# Substitutions in a minibinder against a DUF4397 protein

The target is a DUF4397 domain-containing protein from Pseudomonadota.

Target sequence: MTQLSVSKCDNELYVIAIPVSPNGGTAAVEVLHISSGYNDPVNYSINLGSVLVPGGTYSITMMGINWGGPAAFAVNLNGTPYTFSDGSGKLGLVWNQSVNVTVNR

Starting binder: NEFKELANAKTDKEEDKAIKKLALAIGKVNYEKNFSKDKKNKKRIIKAITKVVLRIMLRMAKKYGRPSKPKRKKRYSQ

The two are predicted to dock like this:
Amino acid sequence: MTQLSVSKCDNELYVIAIPVSPNGGTAAVEVLHISSGYNDPVNYSINLGSVLVPGGTYSITMMGINWGGPAAFAVNLNGTPYTFSDGSGKLGLVWNQSVNVTVNR
Amino acid sequence: NEFKELANAKTDKEEDKAIKKLALAIGKVNYEKNFSKDKKNKKRIIKAITKVVLRIMLRMAKKYGRPSKPKRKKRYSQ
Repeated sequence: MTQLSVSKCDNELYVIAIPVSPNGGTAAVEVLHISSGYNDPVNYSINLGSVLVPGGTYSITMMGINWGGPAAFAVNLNGTPYTFSDGSGKLGLVWNQSVNVTVNR
Repeated sequence: NEFKELANAKTDKEEDKAIKKLALAIGKVNYEKNFSKDKKNKKRIIKAITKVVLRIMLRMAKKYGRPSKPKRKKRYSQ
């Protein structure tokens, strides 16, 4: 089981899976999309095997968008934390990180 | 920038144009940051990311109208 969970999302998070091995297919997949505000509680979890092909290798791309004020994102992917915060008020695509993951059978 | 163009759109036509530009810009930035070593599949990767982002952005625009600064719910560290 390959889990992805989100504990912070200020403001908007795209998580997209892009296959990098042939056994994952050729199409990009929307894993999740969350839009939330400052201090809103966020606790979302998804088993990647439910939306991706088990055994496939994907680039899991995390994109954080800030629409105002501070930005903050926290994702746990298969036990590893990926976080970003920025207090400057920079708007738009403020976080863009990809991690290759093979989805467990 | 494409983010400001979307925020300033005054018509549905301007909004659709801005969304398409922004989705493509995101696709290109992601390719360059995360996939630039795979030059053989550049166009396919950009197109794949752009299509998913565009679908999400069009869904959000239909639900909420033109993007603006989101309403903040709370401030705790004032």

All structures and outcomes here are computed predictions, and real binding may differ.

## Round 1: K33R and P70L

Do K33R and P70L together favour binding or disfavour it?

Prediction: They strongly disfavour it. In the starting binder, Lys33 in helix 2 rests against target Asn96, and loop residue Pro70 against target Trp67. The variant cannot be placed reliably on the target, and neither substitution can be blamed alone. The starting design remains the incumbent.

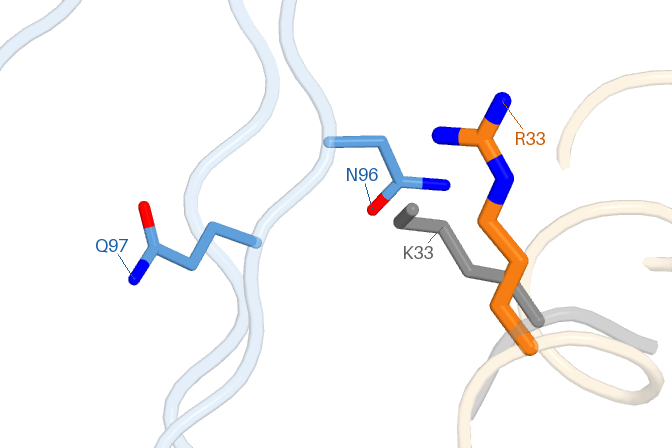
K33R beside target Asn96 and Gln97, with the old side chain gray, the new one orange and target residues blue. Only one of the repeated predictions is pictured each time, with dashes for its possible hydrogen bonds; some don't hold up in repeat predictions, and the text doesn't count them.

## Round 2: R44K and Y76V

Do R44K and Y76V make this a weaker binder?

Prediction: Yes, much weaker, so both are dropped. Binder Arg44 in helix 3 only grazes target Thr26, and loop residue Tyr76 has no stable partner. These sparse contacts do not explain why the variant lacks a dependable pose.

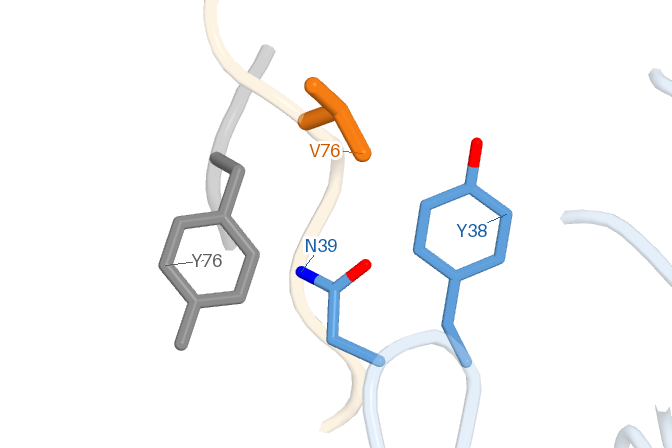
Y76V with target Tyr38 and Asn39.

## Round 3: R55K

For binding, is R55K an upgrade or a downgrade?

Prediction: Neither; a sideways move. Binder Arg55 in helix 3 forms a salt bridge with target Glu30. Lysine keeps the charge but loses the bridge, and the binder shifts. That bridge may be dispensable because binder Arg59 also pairs with Glu30. The incumbent stays.

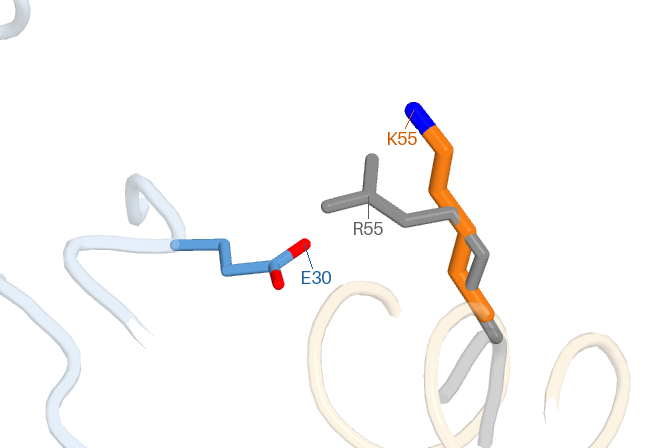
R55K with target Glu30.

## Round 4: R72H

Tighter or looser binding after R72H?

Prediction: Neither, really. Binder loop residue Arg72 makes no lasting contact, and histidine only brushes target Asp40. Binder Lys69 gains packing against target Trp67 without evident benefit, so Arg72 stays.

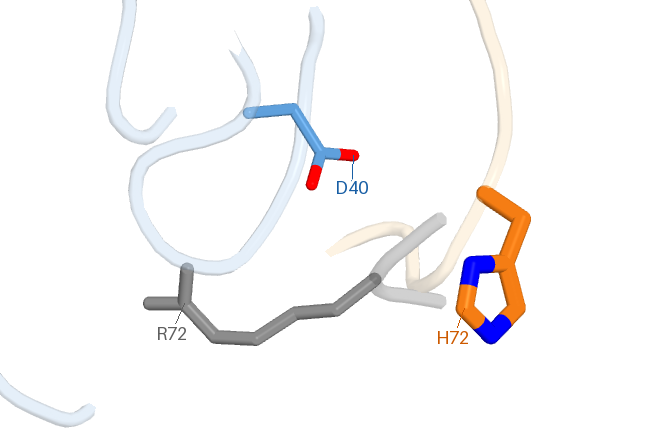
R72H near target Asp40, with the old binder laid onto the new pose.

## Round 5: M60E and A61Y

How do M60E and A61Y change affinity for the target?

Prediction: They probably raise it greatly. In binder helix 3, Glu60 lies against target His33, as methionine did. Ala61 had no stable contact, whereas the longer tyrosine reaches target Tyr14 with a hydrogen bond. Elsewhere, binder Ile26 leaves target Met63, and binder Asn34 loses its hydrogen bond to target Ser98. The tyrosine's bond may explain the gain, but Glu60 could also contribute. Both enter the new incumbent.

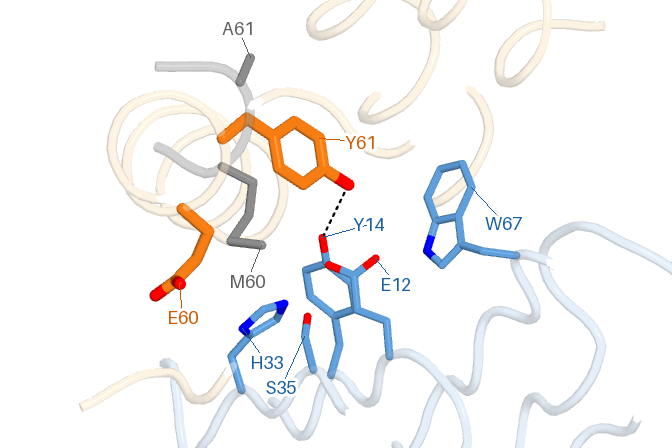
M60E and A61Y with target Glu12, Tyr14, His33 and Trp67.

## Round 6: I56W

Does I56W favour binding or disfavour it?

Prediction: It strongly disfavours it. Binder Ile56 in helix 3 fits against target Tyr14, Glu30 and His33. Tryptophan keeps these partners, adds target Val15, Ile16 and Leu32, and hydrogen-bonds to Glu30. However, binder Tyr61 loses its bond to Tyr14. The bulky ring may disturb the neighbouring fit despite touching more surface. Ile56 stays.

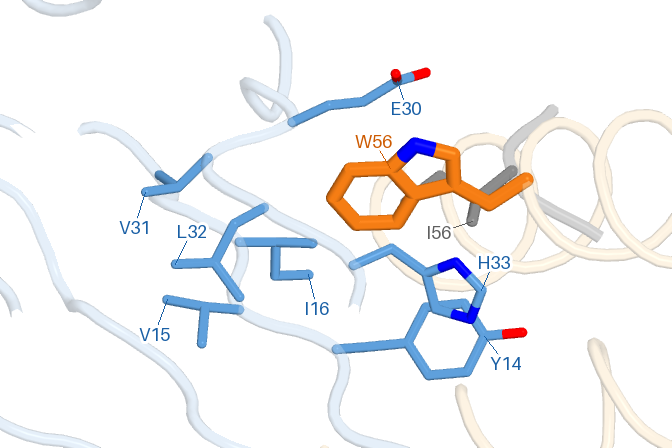
I56W among target Tyr14, Ile16, Glu30, Leu32 and His33.

## Round 7: F35D

Would F35D make this a weaker binder?

Prediction: Yes, weaker. Binder loop residue Phe35 covers target Ile18 and Ser59. Aspartate holds neither, the pose moves, and binder Asn34 loses its contacts with target Asn96 and Ser98. A small, charged group probably suits the greasy Ile18 poorly. The incumbent keeps Phe35.

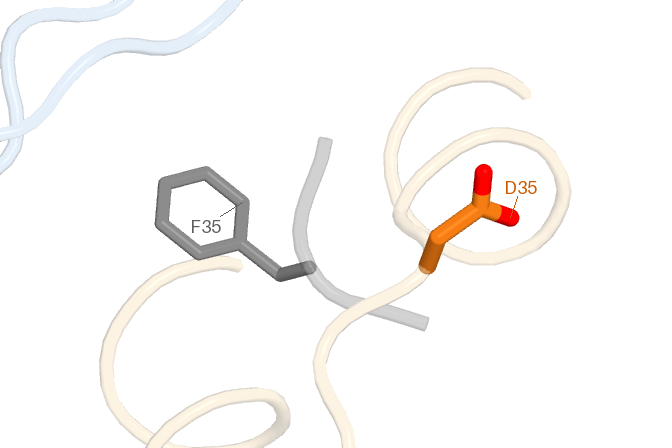
F35D, with the old binder laid onto the new pose and no target residue near enough to draw.

## Round 8: I49H and Y61S

For binding, is I49H with Y61S an upgrade or a downgrade?

Prediction: A large downgrade, with no reliable pose. In the incumbent's helix 3, Ile49 sits on target Ile16 and Ile18, while Tyr61 hydrogen-bonds to target Tyr14. Histidine may be too polar for that patch, and serine too short for that bond. Either could be responsible, and neither is kept.

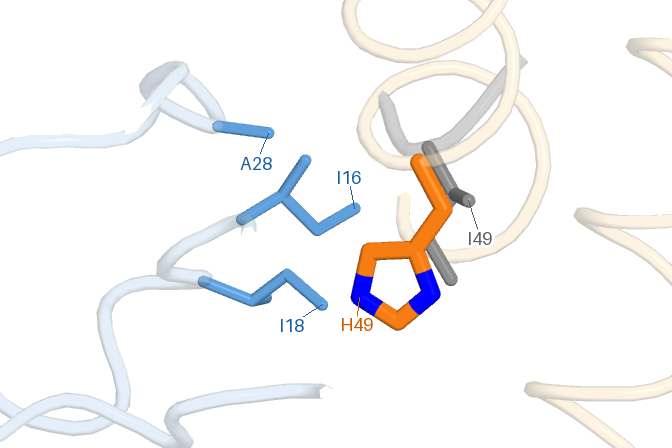
I49H with target Ile16, Ile18 and Ala28, the variant laid onto the earlier pose.

## Round 9: K71L

Tighter or looser binding after K71L?

Prediction: Much the same. Binder loop residue Lys71 skims target Ser35, Ser36 and Gly37, and leucine finds no lasting partner. These glancing contacts seem to matter little, and the incumbent stands.

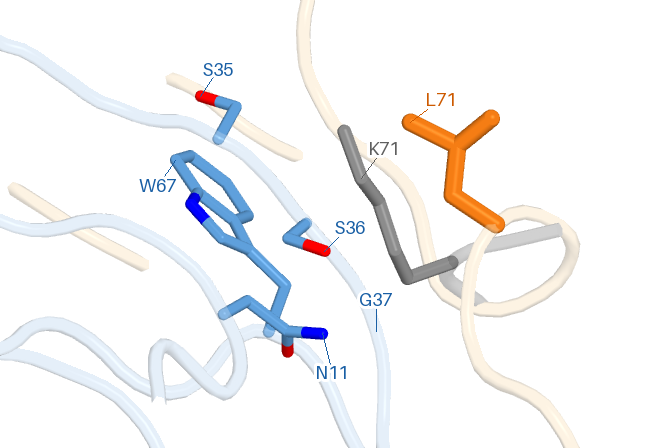
K71L near target Ser35, Ser36 and Gly37.

## Round 10: K69A and Y76H

How do K69A and Y76H change affinity?

Prediction: They probably leave it unchanged. In the binder's tail, Lys69 brushes target Trp67 and Gly68, and alanine only Trp67. His76 gives up the tyrosine's packing against target Tyr44. Gains elsewhere, including binder Ile26 against target Met63, may compensate. Neither substitution is carried forward.

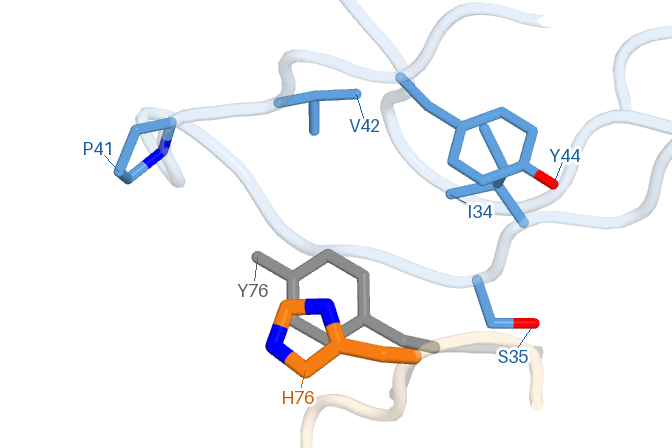
Y76H with target Pro41, Val42 and Tyr44.

## Round 11: A7I

Does A7I favour binding or disfavour it?

Prediction: It favours it. Binder Ala7 in helix 1 has no stable contact, and isoleucine only grazes target Trp67. The binder resettles, however, bringing its Phe3, Leu6 and Ile26 against target Leu91, Trp67 and Leu93, respectively. The benefit may therefore come indirectly, through this hydrophobic packing. A7I joins the incumbent.

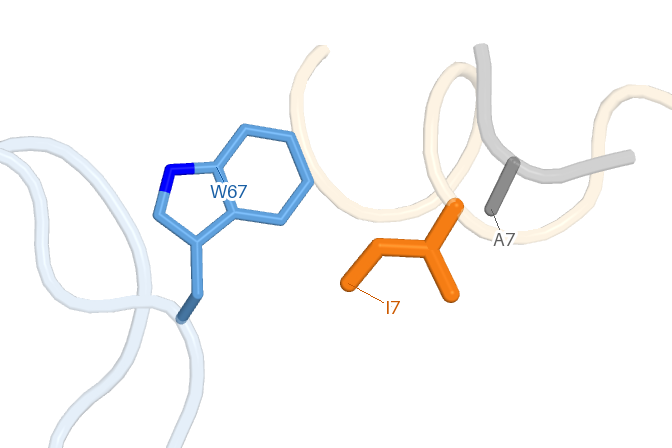
A7I with target Trp67.

## Round 12: Y61M and R66M

Is the binder weaker with Y61M and R66M?

Prediction: Yes, far weaker. Binder Tyr61 now hydrogen-bonds to target Glu12 and Tyr14, and both it and binder loop residue Arg66 lean on target Trp67. Neither methionine keeps hold of the target, and the pose shifts. Losing both polar bonds and aromatic packing plausibly hurts, though the two effects cannot be separated. The incumbent stays.

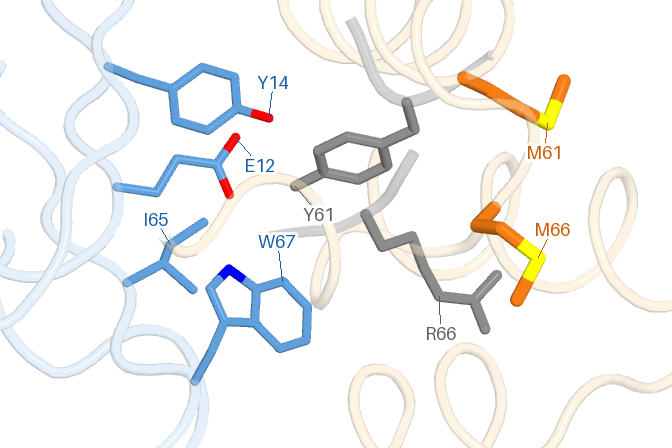
Y61M and R66M with target Glu12, Tyr14, Ile65 and Trp67.

## Round 13: V52Y and R72H

For binding, is V52Y with R72H an upgrade or a downgrade?

Prediction: A sideways move. Binder Val52 in helix 3 touches target Ile16, Ala28 and Glu30. Tyrosine trades Ala28 for target Tyr14 and hydrogen-bonds to the backbone of target Leu32, while binder position 72 remains unengaged. The pose shifts, with packing gains and losses that apparently cancel. Neither substitution is kept.

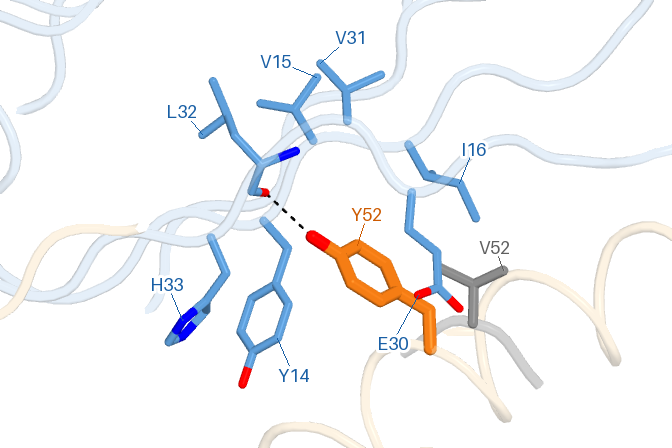
V52Y among target Tyr14, Ile16, Glu30 and Leu32.

## Round 14: N30V

Tighter or looser binding after N30V?

Prediction: Tighter. Binder Asn30 in helix 2 touches and hydrogen-bonds to target Asn96. Valine gives up the bond, keeps the packing and adds target Met63, which probably prefers a nonpolar neighbour. Binder Val53 also meets Met63, and binder Asn34 bonds to the backbone of target Ser98. N30V joins the incumbent.

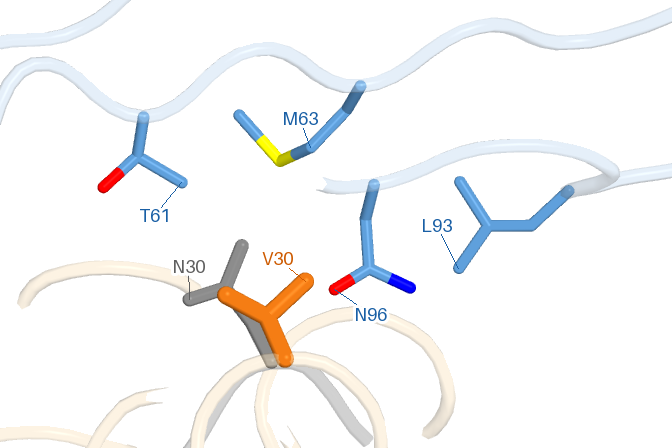
N30V with target Thr61, Met63, Leu93 and Asn96.

## Round 15: K74I

How does K74I change affinity?

Prediction: It probably leaves it unchanged. Binder loop residue Lys74 has no regular partner, whereas isoleucine rests on target Asp40. A hydrocarbon beside a charged residue presumably offers little, and Lys74 stays.

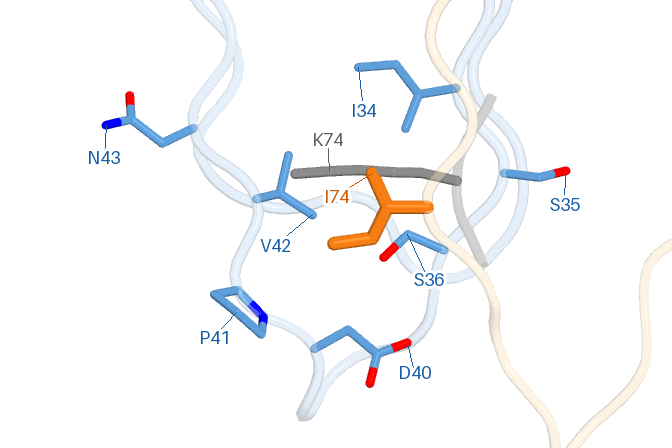
K74I near target Ser35, Asp40 and Pro41.

## Round 16: Y61F and R66P

Do Y61F and R66P favour binding or disfavour it?

Prediction: They disfavour it. Binder Phe61 still lies against target Trp67 but, lacking the hydroxyl, loses the bonds to target Glu12 and Tyr14. Binder Pro66 loses the arginine's contact with Trp67. Either loss could matter, and new tail contacts with target Ser35 and Asp40 apparently fail to compensate. The incumbent stands.

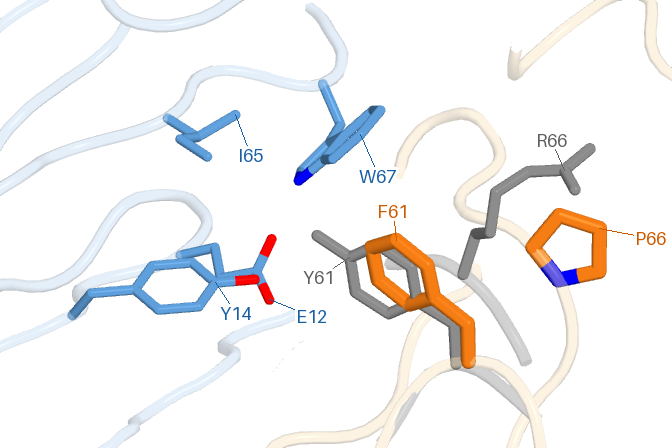
Y61F and R66P with target Glu12, Tyr14, Ile65 and Trp67.

## What this target wants from a binder

The best design carries A7I, N30V, M60E and A61Y, and is predicted to bind far better than the start.

Final binder: NEFKELINAKTDKEEDKAIKKLALAIGKVVYEKNFSKDKKNKKRIIKAITKVVLRIMLREYKKYGRPSKPKRKKRYSQ

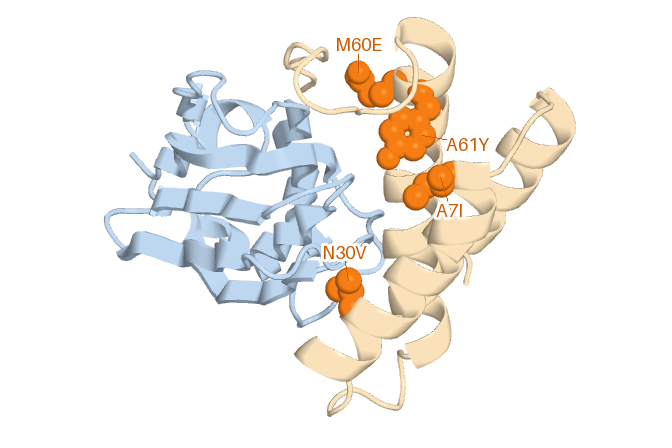
The final complex, with the target pale blue, the binder pale orange and side chains that differ from the start as orange spheres.

The predictions favour nonpolar side chains over the target's hydrophobic strand residues: binder Phe35 and Ile49 on target Ile18, and binder Val30 and Val53 on target Met63. They also favour isoleucine at binder position 7, which may help Phe3, Leu6 and Ile26 settle against the target loops bearing Trp67, Leu91 and Leu93.

Along binder helix 3, the favoured arrangement has a compact Ile56, Arg59 paired with target Glu30, and Tyr61 offering a ring to target Trp67 and a hydroxyl to target Glu12 and Tyr14. Every replacement of Tyr61 fares worse, although neither it nor Glu60 is ever changed alone.

The predictions argue against tryptophan at binder position 56, aspartate at 35, and replacing Tyr61 and Arg66 together. Substitutions in the binder's tail bring no predicted gain, and extra contacts alone do not make a better design.